# Reshaping a nanobody against GDP-mannose pyrophosphatase

On bacterial GDP-mannose pyrophosphatase, this nanobody covers one face of a helix, the acidic loop leading into it, and neighboring loops.

Target: MSRPEDDSLIPWTLQKRRVVAQTRIFALEEQQWTCPTDGARSGTFAVIDSPDWVNVFAITPDDELVLIEQFRFGIGAMSIEIPGGIVDDGEDPATTAARELLEETGFAGSEPISLGSISANAAILNNRVHTYVITDAQRTSAQALDEHEQIRVMCVPLSRAREMIASGQIHHSIVVAAFTLLDQWRAGIK

Starting nanobody: QVQLVESGGGVVQAGGSLRLSCAASGSIANAKMIAWYRQAPGNVRRLVAAIVVRKDLINYEDSVRGRFTISRDNAENTVSLQMNSLKPEDTAIYYCNVAQGKGSGSPGYTSWGQGTQVTVSS

Co-folded model of the target and the binder:
């Protein structure tokens, strides 16, 4: 009467969601999920409901990368990153990439070219990070920062940016992961 | 989704002027970014001029600053590009681009026009 053991994973089913706390940029939820292979088993899991994010590789005609440095409250420290931001409700991520690049750095170039997307943190966040490249990037205006933003702009050769990853100067996980997408695109794989 | 139709392109002598217009099929009052891109033969489409609406930021490519003026008219739902002192290197297809914020039940999107040819003869 027994069947061969099947150890394939089956996705759990979402049953209900409850907002525990709401901030201006995300909601903390408790979500109730049920295991379909054991219908009596259920669990409550914390999930951060967040808008999608973007980041952008702005590459100059001289093959330099536009980087930013800013204070990140999450780690209580300065972080060297590529430009990016939150995708506003209803905004196309490609437009967000071009807009954030202009606002944060004053750089503009080609139309944004999608490099794909990744999960921000599959364990607790339900959003995607969309990565773009903008080629032929040049500074064409001043920065247009929010009142309490302080963002320093620097251009480095692409090889230098990779050294900064290797040394840990660039340590934001999403930025580090995005370089894999950039590498694939430059190699003609994407 | 808003449909965009460009007009005002054509052939003009170097030093001349053209005004490009982009008519939107719906309201652009809540646009987040309004832009003109251009594409010369064999090149990628690149940003020429942009309005980042919330920041009141107007950006121009270096080669056109002082010669081109981007504007919008929310009442007429139009975007314009006044192009003065035209040079042969301004020859390109010009595209209107409007990024819409959220509206009546639609996800965000960006709209592109079909393009209008500008040819500057020496």
């Amino acid at each position: 009467m027994s069947r061969p053991e099947d150890d394939s994973l089956i996705p759990w089913t979402l049953q209900k969601r409850r907002v525990v706390a709401q901030t201006r940029i995300f909601a903390l939820e408790e979500q109730q999920w049920t295991c379909p292979t054991d219908g009596a088993r259920s669990g409550t899991f914390a999930v951060i409901d967040s808008p999608d994010w973007v980041n952008v590789f702005a590459i100059t005609p001289d093959d330099e990368l536009v980087l930013i440095e800013q204070f990140r409250f999450g780690i209580g420290a300065m972080s060297i990153e590529i430009p990016g931001g939150i995708v506003d409700d209803g905004e196309d991520p490609a437009t967000t990439a071009a807009r954030e690049l202009l606002e944060e750095t004053g750089f503009a170039g080609s139309e944004p070219i999608s490099l794909g997307s990744i999960s921000a943190n599959a364990a607790i966040l339900n959003n995607r990070v969309h990565t773009y490249v903008i080629t032929d990037a040049q500074r064409t205006s001043a920065q247009a920062l929010d009142e309490h933003e302080q963002i320093r702009v620097m251009c480095v050769p692409l090889s230098r940016a990779r050294e900064m990853i290797a040394s840990g100067q660039i340590h934001h996980s999403i930025v580090v992961a995005a370089f894999t997408l950039l590498d694939q695109w430059r190699a003609g794989i994407k | 989704q808003v449909q965009l139709v460009e007009s005002g392109g054509g052939v003009v002598q170097a030093g001349g002027s053209l005004r490009l217009s982009c008519a939107a099929s719906g309201s652009i009052a809540n646009a987040k970014m309004i832009a003109w891109y251009r594409q010369a033969p064999g090149n990628v489409r690149r940003l020429v001029a942009a309005i980042v609406v919330r920041k009141d930021l107007i950006n121009y490519e270096d080669s056109v600053r002082g010669r081109f003026t981007i504007s919008r008219d929310n009442a007429e739902n139009t975007v314009s590009l006044q192009m003065n002192s035209l040079k042969p290197e301004d020859t390109a297809i010009y595209y209107c681009n409007v990024a819409q914020g959220k509206g009546s039940g639609s996800p965000g999107y960006t709209s592109w026009g079909q393009g209008t040819q500008v040819t500057v003869s020496s």

Numbering is sequential along each chain, not by an antibody scheme. All structures and outcomes here are model predictions, untested by experiment. Each mutant is made from the best design so far and compared with it, and replacements stay only if they improve on it.

## The acidic loop and the helix

The first mutant combines p.Lys32Asp in CDR1 with p.Lys102Arg in CDR3, and scores far below the starting design. Binder Lys32 originally forms a salt bridge with target Asp88 and rests against Glu91, while binder Lys102 makes a backbone hydrogen bond with target Asp89. The mutant cannot be placed reliably. Aspartate may be repelled by this acidic loop, but the two effects cannot be separated.

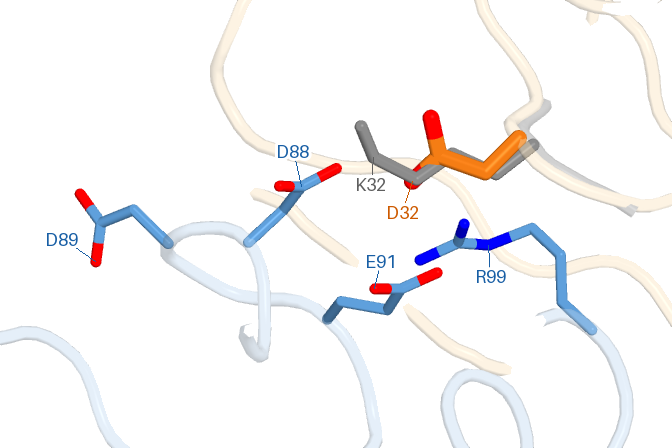
Binder p.Lys32Asp near target Asp88, Asp89, Glu91 and Arg99, with the old side chain gray, the new one orange and target residues blue. Dashes in these pictures mark polar contacts in a single prediction; the text follows the consensus of the predictions, so the two can differ.

In CDR2, p.Val52Phe is computed to be strongly unfavorable. Valine lies against Arg99 and Glu103 of the target helix; with phenylalanine, no dependable binding arrangement emerges. This design may not accommodate the larger ring.

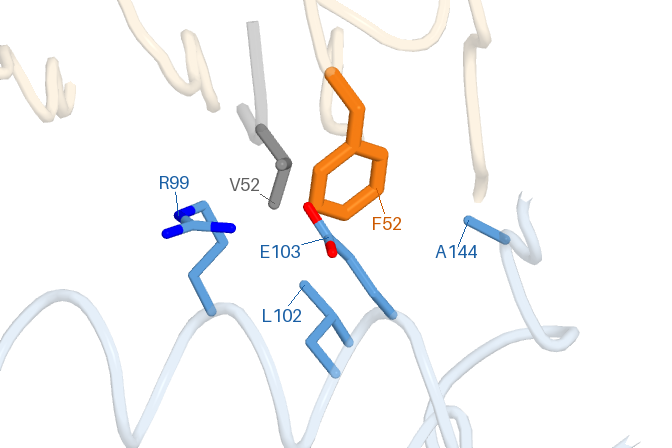
Binder p.Val52Phe beside target Arg99, Leu102, Glu103 and Ala144.

The CDR3 replacement p.Gln100Met scores about level with the starting design, which remains in place. Both side chains merely graze target Gly90.

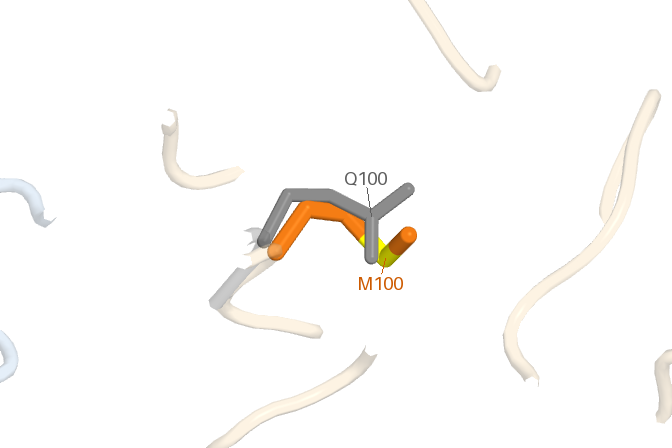
Binder p.Gln100Met, with no target residue near enough to draw.

## Around the end of the helix

Together, p.Asn59Tyr in CDR2 and p.Gly101Lys in CDR3 outperform the starting design in silico, and both are kept. Asn59 touches target Leu102 and hydrogen-bonds to Thr140 and Ser141. Tyrosine gives up those bonds but spreads across target Leu102, Ala108 and Thr140, a largely nonpolar patch suited to a ring. Binder Lys101 rests on target Gly90, which glycine only brushed. Elsewhere, binder Arg54 gains a salt bridge to target Asp88, and binder Arg46 loses one to Asp136. This mutant alone cannot apportion the credit.

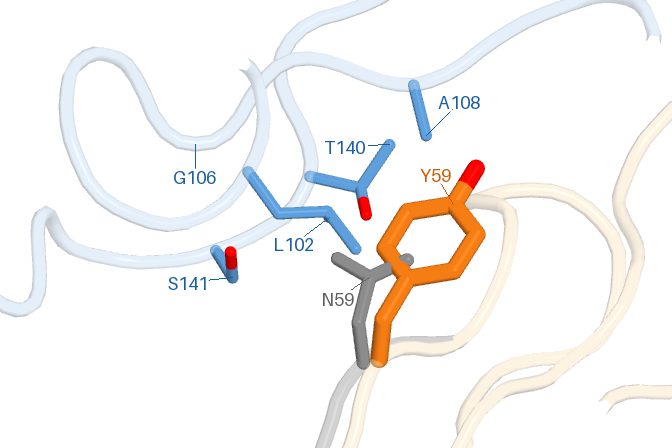
Binder p.Asn59Tyr among target Leu102, Gly106, Ala108, Thr140 and Ser141.

With p.Arg54Tyr in CDR2, the nanobody is predicted to bind much more weakly. Arginine pairs with target Asp88 and Glu103, despite the like charge of Arg99 nearby, whereas tyrosine holds no lasting contact. The site appears to need a positive charge.

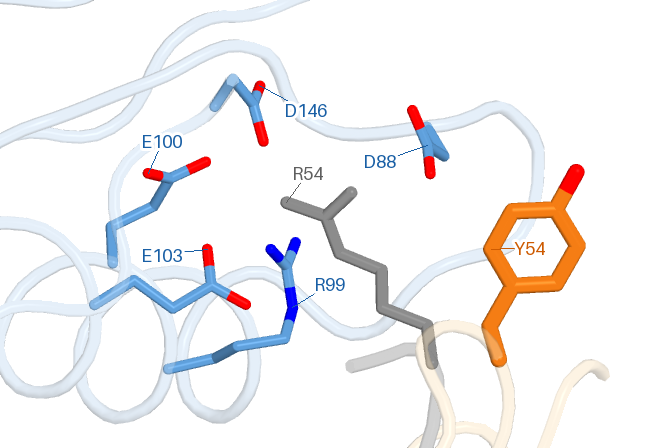
Binder p.Arg54Tyr near target Asp88, Arg99, Glu100, Glu103 and Asp146.

## CDR3 along the loop

The p.Gly108Gln mutant scores below the best design so far. Binder Gly108 makes a backbone hydrogen bond with target Gly90, and glutamine loses it without gaining a steady contact. The Arg54 bridge to target Asp88 also goes. Glycine may permit a close approach that a side chain hinders.

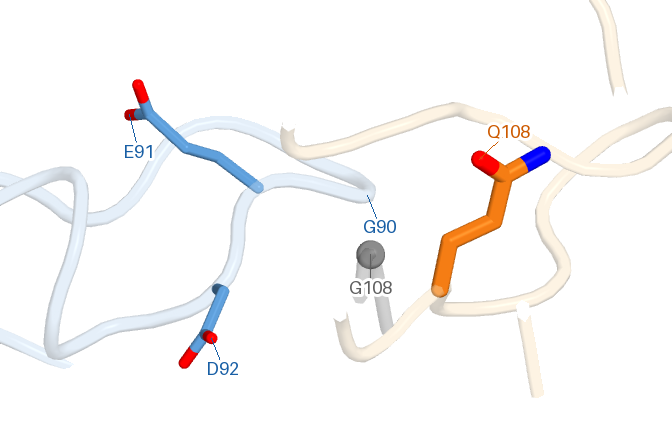
Binder p.Gly108Gln beside target Gly90, Glu91 and Asp92.

Nearby, p.Ser106Thr underperforms in silico. Either residue only skims target Gly90, so local contacts do not explain the drop, though binder Leu57 loses its hold on target Leu102 and Ala144.

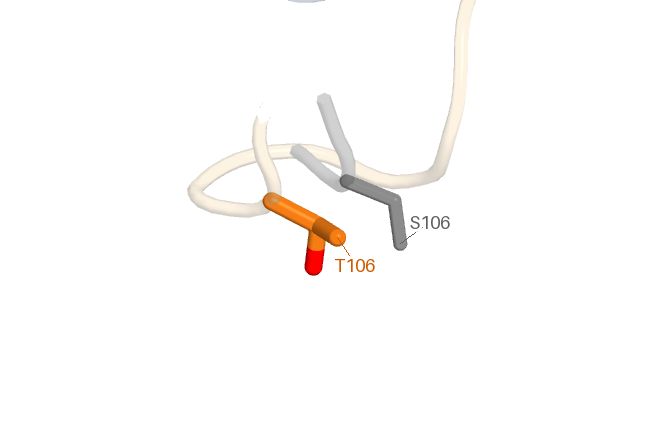
Binder p.Ser106Thr, with no target residue within drawing range.

Also in CDR3, p.Ala99Ile is computed to be highly unfavorable. Alanine sits against target Thr95, and the isoleucine mutant has no trustworthy placement. There is probably too little room for a bulky, branched side chain.

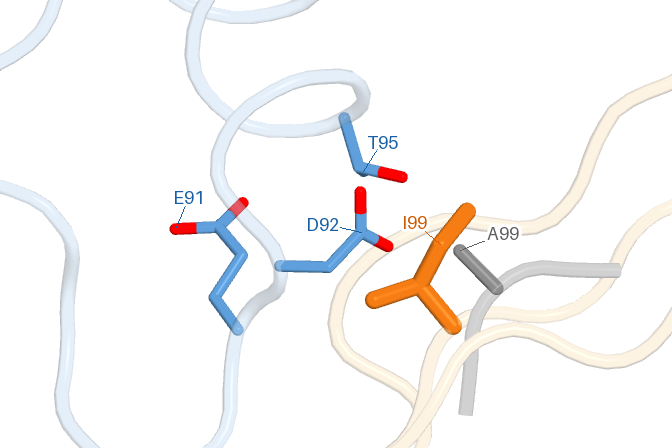
Binder p.Ala99Ile near target Glu91, Asp92 and Thr95.

## The helix face and its flanks

Tried again, now alongside Tyr59 and Lys101, p.Val52Phe scores above the best design so far and is kept. Here valine touches only target Arg99, while the ring lies along Thr95, Ala98, Arg99 and Leu102, covering the helix's nonpolar surface. Binder Gly108 loses its hydrogen bond, but the balance is favorable. The reversal suggests that the intervening replacements let the ring settle: a replacement's effect depends on its background.

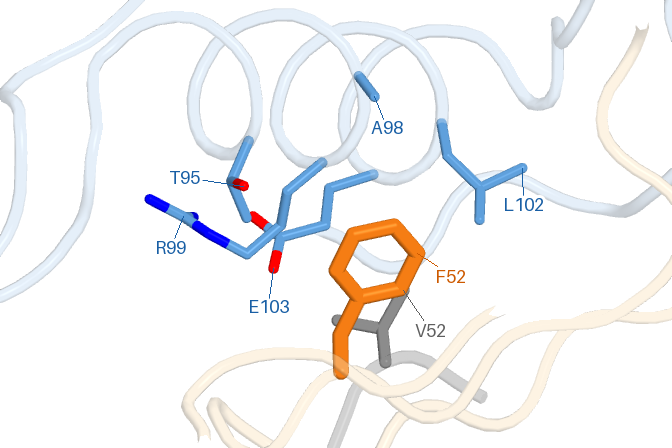
Binder p.Val52Phe with target Thr95, Ala98, Arg99, Leu102 and Glu103.

The CDR3 pair p.Gly108Asp and p.Tyr109Gln is predicted to bind far more weakly. The original residues lightly touch the target's Gly90 to Asp92 stretch, and the mutant finds no reliable position. Crowding at binder position 108 would fit the glutamine result, and charge repulsion may add to it, but losing the tyrosine could also matter.

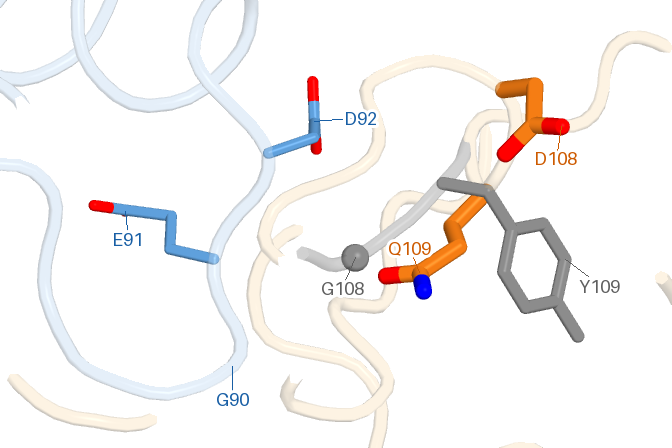
Binder p.Gly108Asp and p.Tyr109Gln, laid onto the earlier design's pose, near target Gly90, Glu91 and Asp92.

In CDR2, p.Leu57Trp underperforms in silico. Leucine contacts target Leu102, and tryptophan reaches Glu103 and Ala144 as well. However, binder Phe52 loses target Thr95 and Ala98, and binder Arg54 loses its salt bridge to Asp146. The larger ring seems to gain contact at its neighbors' expense.

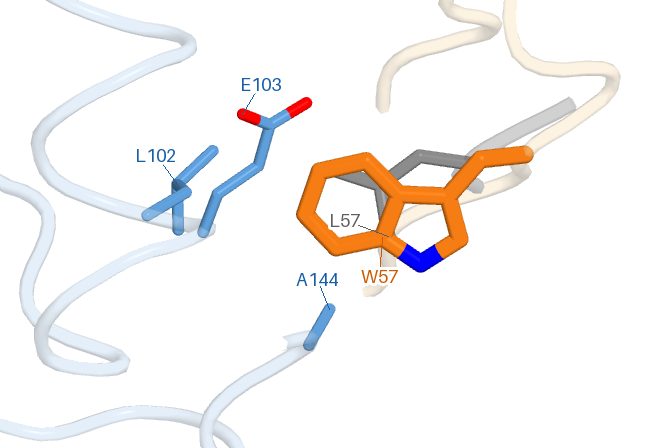
Binder p.Leu57Trp beside target Leu102, Glu103 and Ala144.

## CDR3 and the charged rim

The reversion p.Lys101Gly scores about the same as the best design so far, so lysine stays. By now it forms a salt bridge with target Asp89 and rests on Gly90, which glycine hardly reaches. These contacts appear dispensable here, pointing to Tyr59 as the likelier source of the earlier joint gain.

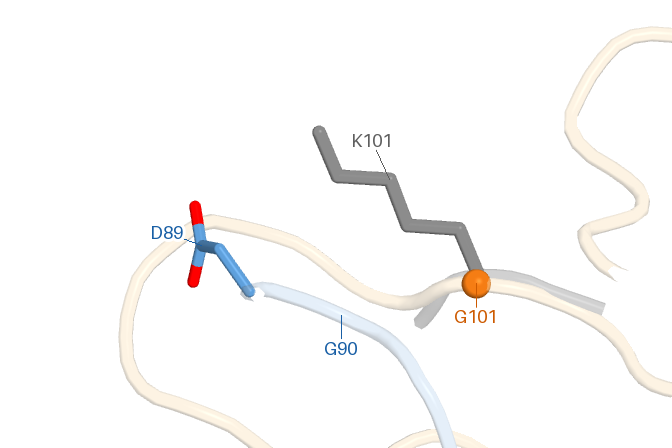
Binder p.Lys101Gly near target Asp89 and Gly90.

Next, p.Ala99Gly is computed to be favorable and is carried forward. Alanine's packing on target Thr95 gives way to light contact with Asp92 and Thr95. Meanwhile, binder Thr110 settles against target Asp92, and binder Arg46 regains its salt bridge to Asp136. As with isoleucine, the inference is that space is tight here.

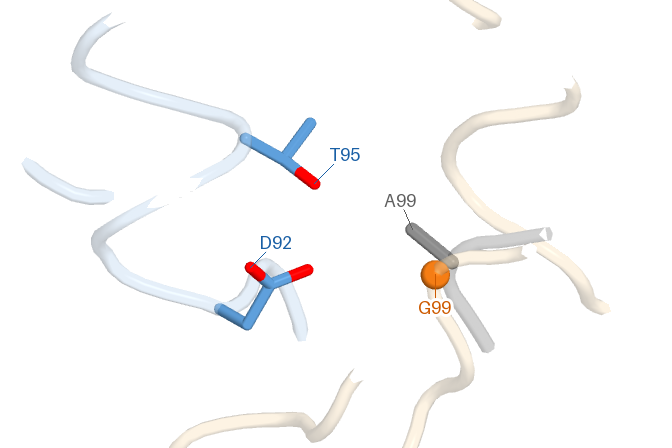
Binder p.Ala99Gly beside target Asp92 and Thr95.

On this background, p.Gln100Met outperforms the best design so far in silico and is kept. Methionine skims target Asp92 as well as the Gly90 that glutamine brushed, while binder Thr110 loses its packing on Asp92. The contacts explain neither the gain nor why the same replacement was neutral earlier.

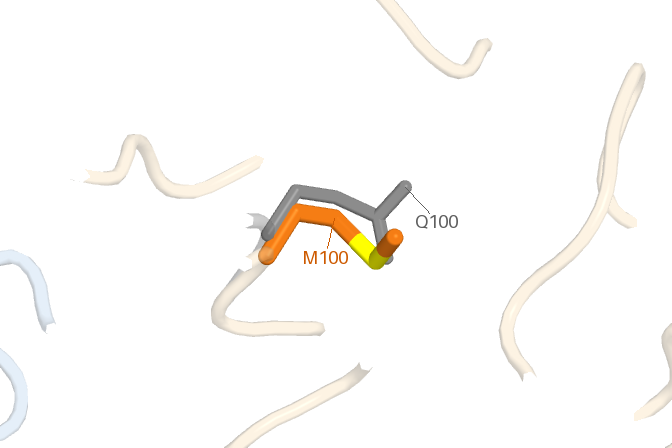
Binder p.Gln100Met, with no target residue close enough to show.

Combining p.Lys32Arg in CDR1 with p.Lys55Ser in CDR2 scores far below the best design so far, and the nanobody docks differently. Lys32 hydrogen-bonds to the backbone of target Asp89 and lies against Glu91; arginine instead pairs with Asp88 and Glu103, close to the positive Arg99. Lys55 bridges to target Glu103 and Asp146 and hydrogen-bonds to the Ala144 backbone, while serine only grazes Ala144. Losing those bonds is a plausible cause, but neither replacement is isolated.

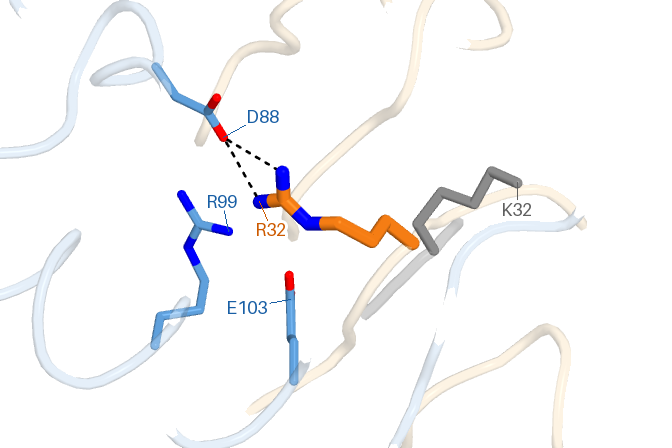
Binder p.Lys32Arg near target Asp88, Arg99 and Glu103, with the old binder laid onto the new pose.

## What this surface asks of a binder

The best design overall carries p.Val52Phe, p.Asn59Tyr, p.Ala99Gly, p.Gln100Met and p.Gly101Lys. It scores far above the start, with a confidently predicted interface.

Final nanobody: QVQLVESGGGVVQAGGSLRLSCAASGSIANAKMIAWYRQAPGNVRRLVAAIFVRKDLIYYEDSVRGRFTISRDNAENTVSLQMNSLKPEDTAIYYCNVGMKKGSGSPGYTSWGQGTQVTVSS

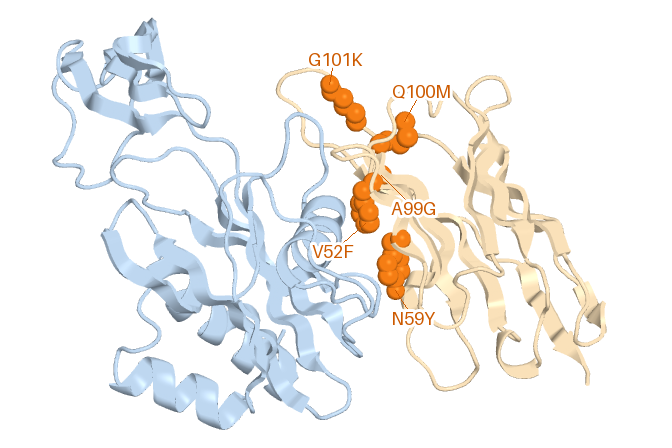
The final complex, with the target pale blue, the binder pale orange and side chains differing from the start as orange spheres.

The predictions favor aromatic rings at binder positions 52 and 59 around target Leu102, with Phe52 helping only once Tyr59 and Lys101 are present. They favor positive Arg54, and probably Lys55, facing target Glu103 and Asp146, with Arg54 also reaching Asp88. Binder Lys32 is best left beside the acidic loop, although it is only ever changed in pairs. Glycine suits binder positions 99 and 108, and Met100 helps in the later background for unclear reasons. Framework residues Arg45, Arg46 and Leu47, never varied, hold target Glu111, Asp136 and Gly109, respectively.

The predictions argue against bulk at binder positions 57, 99 and 108, threonine at 106, removing the charge at 54 and, more tentatively, placing acidic side chains against the target's acidic loop.